Scientist: The target is the biotin carboxyl carrier protein of bacterial acetyl-CoA carboxylase, and the binder is a nanobody, numbered sequentially along its chain.

Target: MDIQKIEQILNLIEKTNFIEVEIEEAGLRIKARRANSLAAPRSEIKPESGVKAAAKDIISETDNCFITRSPLVGTFYRAPSPNAPPFVEVGDVVKKGQVLCIIEAMKLMNEVEAEVDGKIVSIFVENAQPVEYGEPLFLIQKS

Starting nanobody: QVQLVESGGGLVQPGRSLRLSCAASGYDVSEWPNAWYRQAPGKQRELVASIYVSGSTDYADSVKGRFTISRDNGKNTVYLQMNSLKPEDTAVYYCNVRYTDYWGQGTQVTVSS

Backbone model:
């Protein structure tokens, strides 16, 4: 993988809202993390002219969203067993109390339930990956 | 189609060793906790050892220091090394996908002179 292809990939990632991205191709693994305080691409943030109004608009849109966070340090599972379908996928409508995932910690399987009714917009972690206390797991657009 | 196939059981004298193997298919043993259970005649099935995704392990008090659970992710296989075997270890040993109803058919271990 040459440097010019890596630059193209990084430019595409910069247009996204991801803080950390990991890409593996043909035995080459690239992990990229945005600098501290950069939650969105710089080119998508409007300048000072609408700072208060833009913040209000962003808050209005994010006020209709809920982030499900890990209640424990542990291992994230998307399914109740290794060959079962995931509890939820991006795009699924969920009800408050619906199981979204399991965090296996201290030899126990801890079910994490939806705290709101809504639609799964993003799943931030992969199956079988370690997670920390408070780590974002799901973004739910409230209904 | 999760499948577990145990092997390595047999008849052995007290104090000897056996190594049980559980060949798994339909899932990756490195991505889910796995366990060995055993059931002696007339007794309930009991948990013997667990291995977690992190690599940490847990054992029943009756086998601590004698048994070791391990896995080979390249062969998708879970092992139970059983040392210093006693007659009370005589049982059918089952491989299990921990926290699920996926079980192997079991392998007989008999410790007898």
């Amino acid at each position: 993988m040459d440097i010019q292809k890596i630059e193209q990939i990084l430019n595409l990632i910069e247009k996204t809202n991801f803080i950390e991205v990991e890409i593996e191709e043909a035995g080459l693994r690239i992990k990229a993390r945005r600098a501290n305080s950069l939650a969105a691409p710089r080119s998508e943030i409007k300048p000072e002219s609408g700072v208060k109004a833009a913040a209000k608009d962003i808050i209005s849109e994010t006020d209709n969203c809920f982030i499900t966070r890990s209640p424990l340090v542990g291992t994230f599972y998307r399914a109740p067993s290794p060959n079962a379908p995931p509890f939820v996928e991006v795009g699924d409508v969920v009800k408050k109390g619906q199981v979204l995932c399991i965090i296996e910690a201290m030899k126990l399987m801890n079910e994490v339930e939806a705290e709101v009714d809504g639609k799964i917009v993003s799943i931030f972690v992969e199956n079988a990956q370690p997670v920390e206390y408070g780590e974002p797991l799901f973004l739910i657009q409230k209904s | 189609q999760v499948q577990l196939v145990e092997s390595g059981g047999g008849l052995v004298q007290p104090g000897r060793s056996l190594r049980l193997s559980c060949a798994a298919s339909g899932y990756d043993v490195s991505e889910w906790p796995n366990a060995w259970y055993r059931q002696a005649p007339g007794k309930q099935r009991e948990l013997v050892a667990s291995i977690y995704v992190s690599g940490s392990t847990d054992y029943a008090d009756s086998v601590k220091g004698r048994f070791t659970i391990s896995r080979d992710n390249g062969k998708n296989t879970v092992y139970l090394q059983m040392n210093s075997l006693k007659p009370e270890d005589t049982a059918v040993y089952y491989c299990n996908v921990r926290y699920t109803d996926y079980w192997g058919q079991g392998t007989q271990v008999t410790v007898s002179s």

The structures are predicted, and the binding outcomes are judged from those modelled interfaces, so nothing here is a measurement. Start with Y99T, in CDR3. How does that swap change affinity for the target?

Colleague: In the parent, Y99 packs on the target's M109, and its side chain hydrogen-bonds to the backbone of K107. The swap probably lowers affinity. The model finds no placement for the variant that it trusts, so T99 has no contacts worth reading. Threonine is much smaller and has no ring, so it may not fill the space the tyrosine leaves. The parent stays as it is.

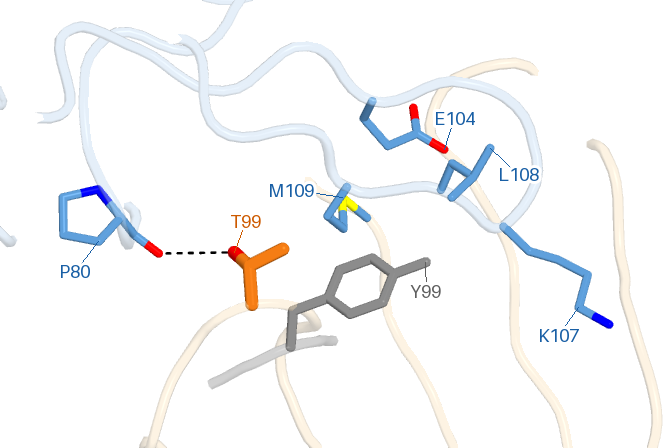
Y99T in close-up, with the old side chain in gray, the new one in orange and target residues P80, E104, K107, L108 and M109 in blue. Here and below, any dashes link polar atoms that lie close in one sampled model; the discussion ignores those that don't recur across predictions.

Scientist: Next door is R98E, on the same parent. R98 has no steady contact with the target. Assuming the variant were built, would it beat the parent?

Colleague: Probably not; the two are predicted to be about even. E98 finds no steady contact either. Reversing a charge may matter little when the side chain has no partner in either form. The parent carries on unchanged.

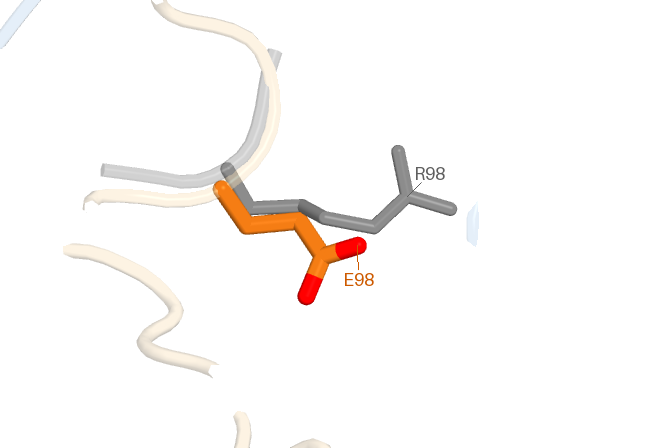
R98E in close-up, with no target residue close enough to be drawn.

Scientist: Now CDR2, with V53A. In which direction does that push binding?

Colleague: V53 packs on the target's Y77. The predicted direction is upward, by a plain margin. A53 only grazes T75 and Y77, so the swap itself adds no contact. What appears is elsewhere: the backbone of E31, in CDR1, now hydrogen-bonds to Y77. Perhaps the smaller side chain lets the loops sit better against the target. V53A is carried forward, and this variant becomes the parent.

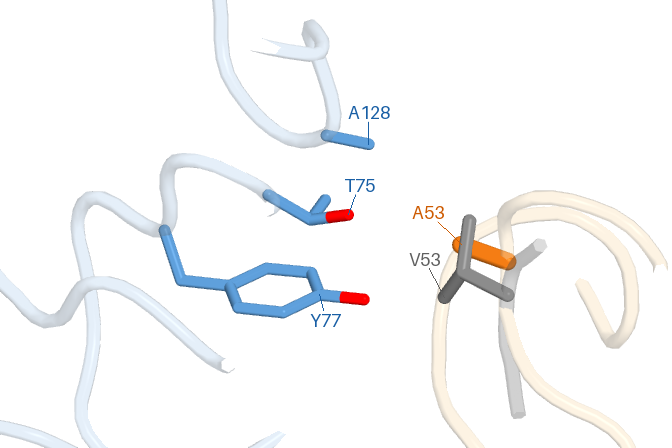
V53A in close-up, with target residues T75, Y77 and A128.

Scientist: On that new parent, take D58P, also in CDR2. D58 packs on the target's K107 and forms a salt bridge with it. How does the swap change affinity?

Colleague: It probably lowers it, and by a lot. The variant gets no dependable pose. Proline has no charge to offer a lysine, so the likely cost is the salt bridge. The parent keeps D58.

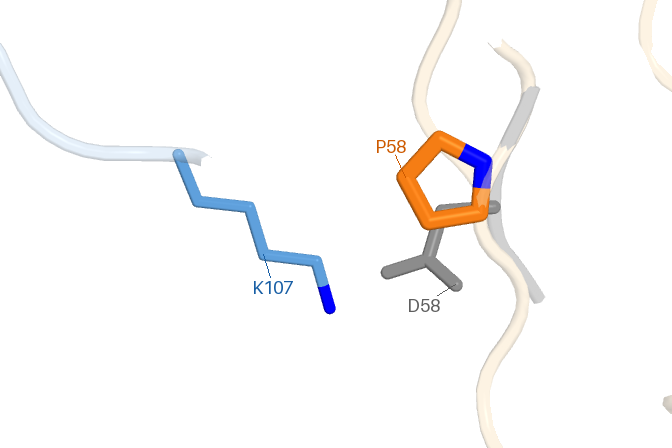
D58P in close-up, with target residue K107.

Scientist: Then W32I, in CDR1. What does the tryptophan touch, and would the variant beat the parent?

Colleague: W32 lies across Y77, P80, S81, P82 and M109 of the target, a broad footprint for one side chain. The variant probably wouldn't beat the parent; it is expected to fall far short. The model can't seat it with any confidence. Isoleucine is greasy too, but much smaller, and probably can't cover the same surface. W32 stays.

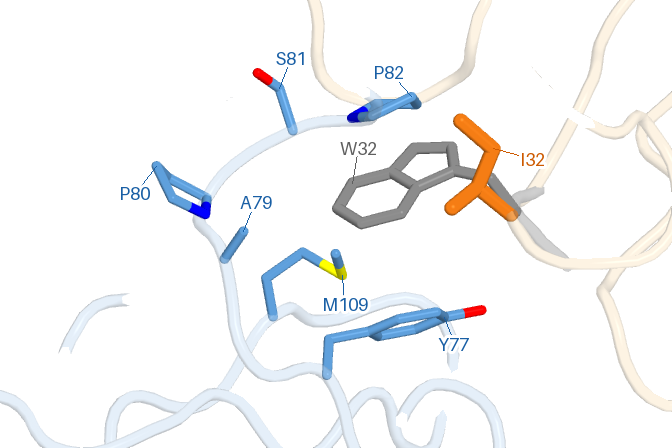
W32I in close-up, with the variant laid onto the earlier design's pose and target residues Y77, A79, P80, S81, P82 and M109.

Scientist: Same loop, same parent: Y27I. Which way does binding go?

Colleague: Y27 packs on the target's P82. The prediction is sharply downward, again without a pose to rely on. Aromatic rings pack well against proline, and isoleucine has no ring, which may be the problem. The parent is unchanged.

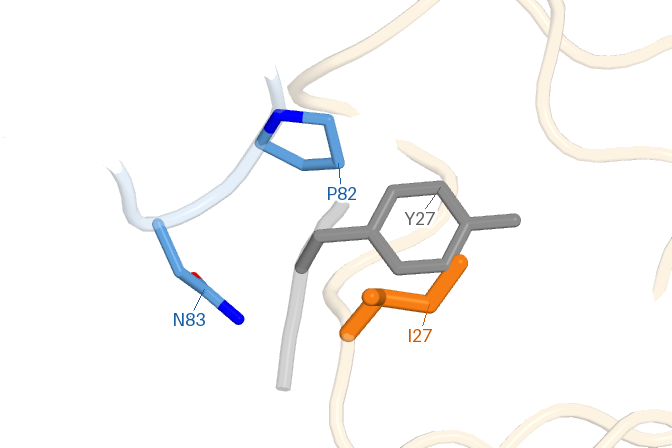
Y27I in close-up, with target residues P82 and N83.

Scientist: Here is a triple in CDR3: R98E/Y99T/Y102S. How does it change affinity?

Colleague: In the parent, R98 has no steady contact. Y99 packs on K107 and M109 and hydrogen-bonds through its side chain to the backbone of K107. Y102 just brushes S81 and P82. Together, the three swaps probably raise affinity, and by a large step.

The whole pose shifts. E98 now forms a salt bridge with the target's R33, packs on A35, S81 and M109, and hydrogen-bonds to N36 through both its side chain and its backbone. The side chain of T99 hydrogen-bonds to the backbone of N36 and S37, while S102 has no steady contact. Around them, W32 gives up M109 and gains A79, P33 picks up A35, V2 reaches P82, and G26 loses a backbone hydrogen bond to N83.

Scientist: So which swap deserves the credit?

Colleague: That can't be settled. On earlier parents, R98E alone comes out even and Y99T alone comes out worse, and Y102S is never tried alone. A fair inference is that E98 pays off only in the shifted pose, where it has a positive partner in R33. All three swaps go into the new parent.

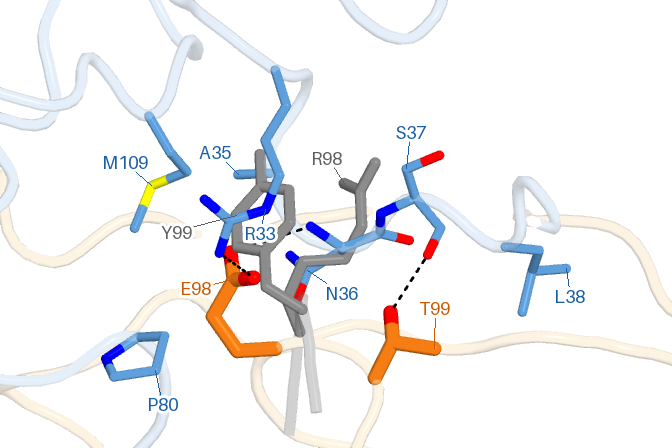
R98E and Y99T in close-up, with the old binder laid onto the new pose and target residues R33, A35, N36, S37, L38, P80 and M109.

Scientist: In that parent, W32 packs on Y77, A79, P80, S81 and P82. Would W32L beat it?

Colleague: Probably not; it is predicted to fall far short. Once more the model offers no placement to trust. Leucine, like isoleucine, is greasy but much smaller than tryptophan, and the shifted pose doesn't seem to make that any easier to bear. The parent holds.

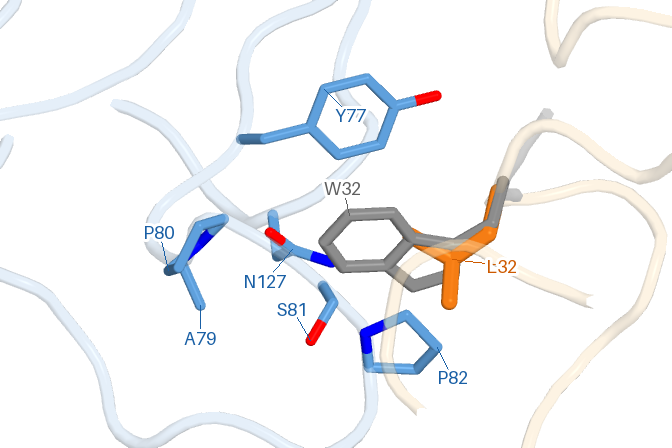
W32L in close-up, with the variant laid onto the earlier design's pose and target residues Y77, A79, P80, S81, P82 and N127.

Scientist: Y52D, in CDR2. Y52 packs on the target's A35 and K107. In which direction does the swap push binding?

Colleague: Downward, and far, by the prediction. No reliable pose comes back. An aspartate could in principle attract K107, but it is small and charged, and that probably doesn't make up for the lost ring. Y52 stays for now.

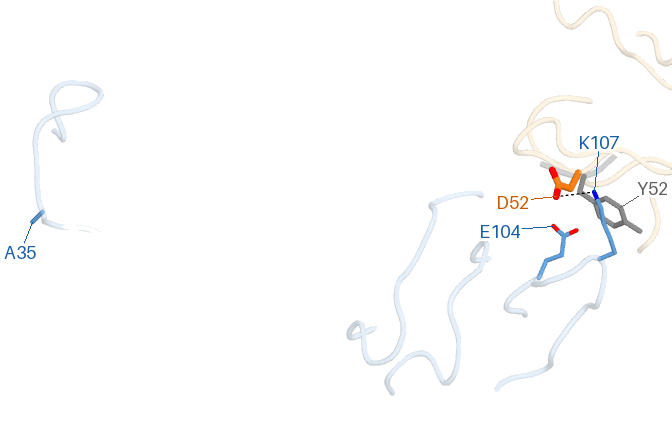
Y52D in close-up, with target residues A35, E104 and K107.

Scientist: Back to CDR1 for E31M. How does it change affinity?

Colleague: E31 packs on the target's A128, and its backbone hydrogen-bonds to Y77. The swap probably lowers affinity, by a plain margin. M31 still packs on A128, but the backbone bond to Y77 is gone. Trading a charged side chain for a greasy one may also count against it here. The parent keeps E31.

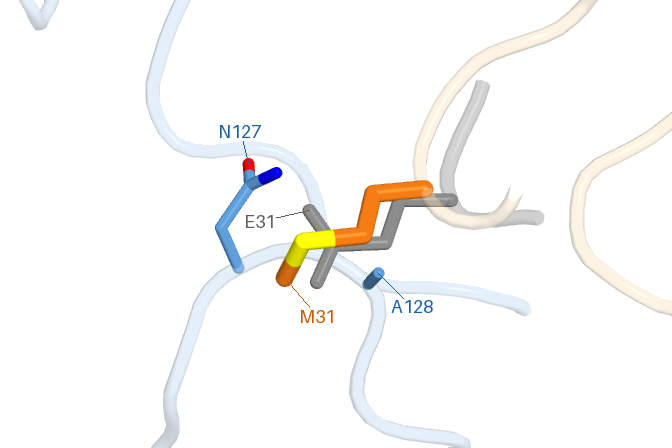
E31M in close-up, with target residues N127 and A128.

Scientist: A53 only grazes T75 and Y77. Suppose it shrinks further, as A53G. Would that variant beat the parent?

Colleague: Probably not; it is expected to land far behind. G53 grazes Y77 and E104 instead, a change too small to explain the size of the drop. Glycine makes a backbone more flexible, so a looser loop is a possible reason. A53 stays.

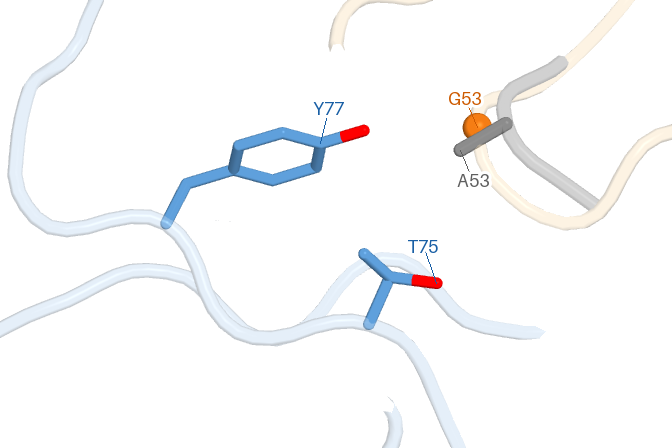
A53G in close-up, with target residues T75 and Y77.

Scientist: Y52F keeps the ring and drops the hydroxyl. In the parent, Y52 packs on A35 and K107. Which way does binding move?

Colleague: Upward, by a plain margin, in the prediction. F52 packs on A35 and K107 and adds E104. Nearby, the backbone of P33 gains a hydrogen bond to N36 and L47 packs on N36, while E98 loses its backbone bond to N36. The tyrosine's hydroxyl had no recorded hydrogen bond to the target, so a purely greasy ring may simply suit this spot better. Y52F is carried forward into a new parent.

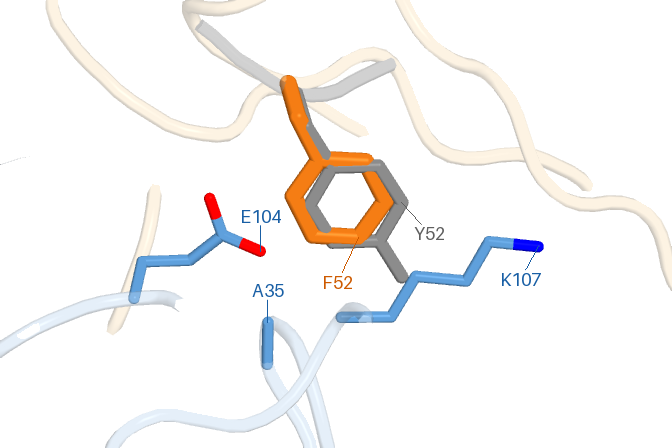
Y52F in close-up, with target residues A35, E104 and K107.

Scientist: On that parent, W32Y keeps a ring at position 32, where the tryptophan covers Y77, A79, P80, S81 and P82. How does it change affinity?

Colleague: It probably lowers it, by a lot. The variant has no pose the model stands behind. Tyrosine is aromatic but smaller than tryptophan, so a ring alone doesn't seem to be enough; size probably matters too. The parent keeps W32.

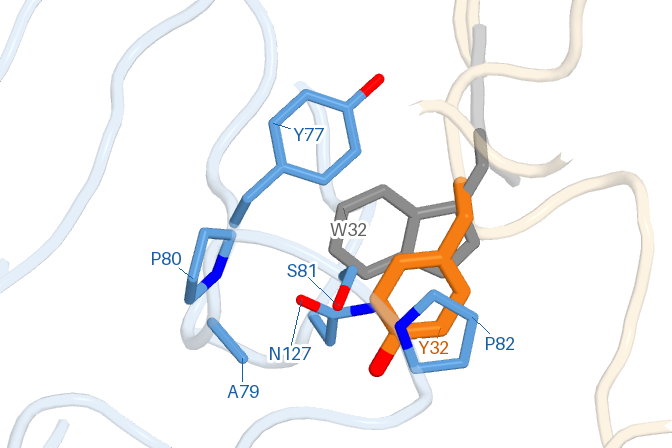
W32Y in close-up, with target residues Y77, A79, P80, S81, P82 and N127.

Scientist: A53T puts some bulk and a hydroxyl where the alanine only grazes T75 and Y77. Would it beat the parent?

Colleague: Probably not; it is predicted to fall far short, even though T53 makes more contacts of its own. It packs on T75 and hydrogen-bonds to Y77 and E104. Around N36, though, the backbone bond from P33, the hydrogen bond from S50 and the packing of L47 all disappear, and only a backbone bond from E98 returns. The extra bulk may be disturbing its neighbours. A53 stays.

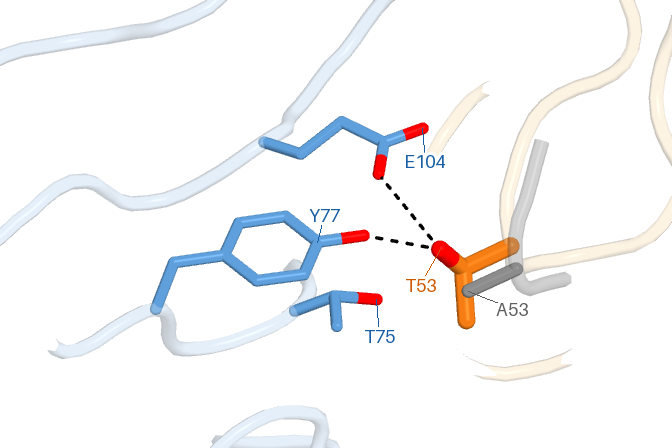
A53T in close-up, with target residues T75, Y77 and E104.

Scientist: F52L, then. F52 packs on A35, E104 and K107. In which direction does the swap push binding?

Colleague: Downward, plainly but not drastically, by the prediction. L52 keeps only K107. P33 no longer packs on Y77, and N36 loses both L47 and the hydrogen bond from S50. Leucine is greasy but has no flat ring, and probably covers less of this surface. The parent keeps F52.

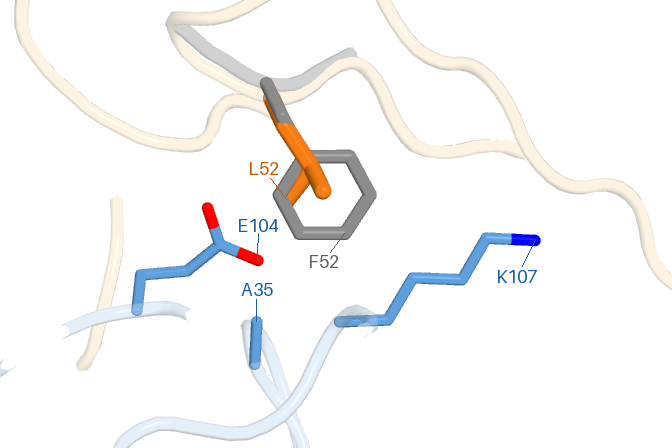
F52L in close-up, with target residues A35, E104 and K107.

Scientist: And E31V? E31 still packs on A128, with its backbone bonded to Y77. How does affinity change?

Colleague: It probably goes down, by a plain margin. Yet V31 keeps both contacts, and T100 even gains packing on P82, so the contacts don't explain the loss. What V31 shares with M31 is the missing negative charge, which may be what matters. The parent is unchanged.

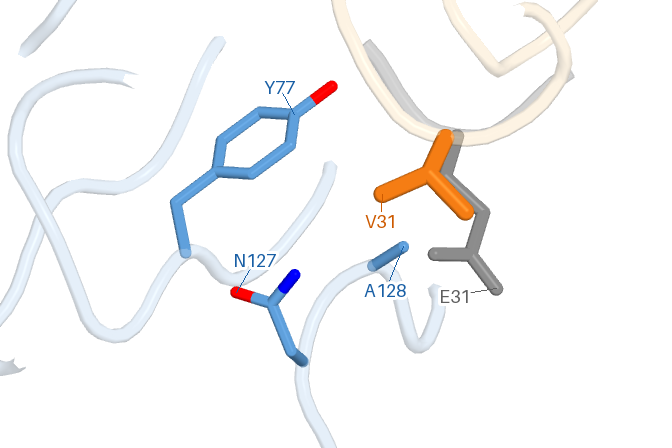
E31V in close-up, with target residues Y77, N127 and A128.

Scientist: Which design is the overall best, then?

Colleague: The parent that came out of Y52F. It carries V53A, R98E/Y99T/Y102S and Y52F, and is predicted to bind far better than the starting nanobody.

Best design: QVQLVESGGGLVQPGRSLRLSCAASGYDVSEWPNAWYRQAPGKQRELVASIFASGSTDYADSVKGRFTISRDNGKNTVYLQMNSLKPEDTAVYYCNVETTDSWGQGTQVTVSS

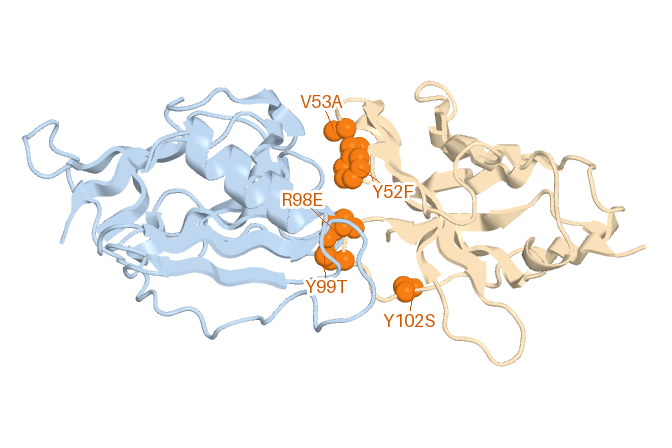
The whole final complex, with the target in pale blue, the binder in pale orange and the side chains that differ from the start as orange spheres.

Scientist: So what does this target want from a binder?

Colleague: The predictions favor a large aromatic anchor over the target's Y77 and the 79–82 loop. That is W32, and isoleucine, leucine and tyrosine all fail to replace it. Y27 belongs beside it, with its ring on P82; isoleucine does badly there.

Around K107, they favor a negative charge at 58 and a greasy ring at 52. Phenylalanine does better than tyrosine, leucine gives up ground, and aspartate gives up far more. Position 53 wants alanine: valine is worse, and glycine and threonine are much worse, so neither more bulk nor more hydrogen bonds helps there.

At 31, glutamate is favored over methionine and valine, though the contacts don't say why. In CDR3, E98 facing R33 and N36, with T99 beside it, looks valuable, but only as part of a triple swap that shifts the pose. How the gain divides among the three remains open.

The things to avoid are trimming the aromatic anchors, losing the charge that faces K107, and judging a swap by its own contacts alone, since A53T gains contacts and is still predicted to lose badly.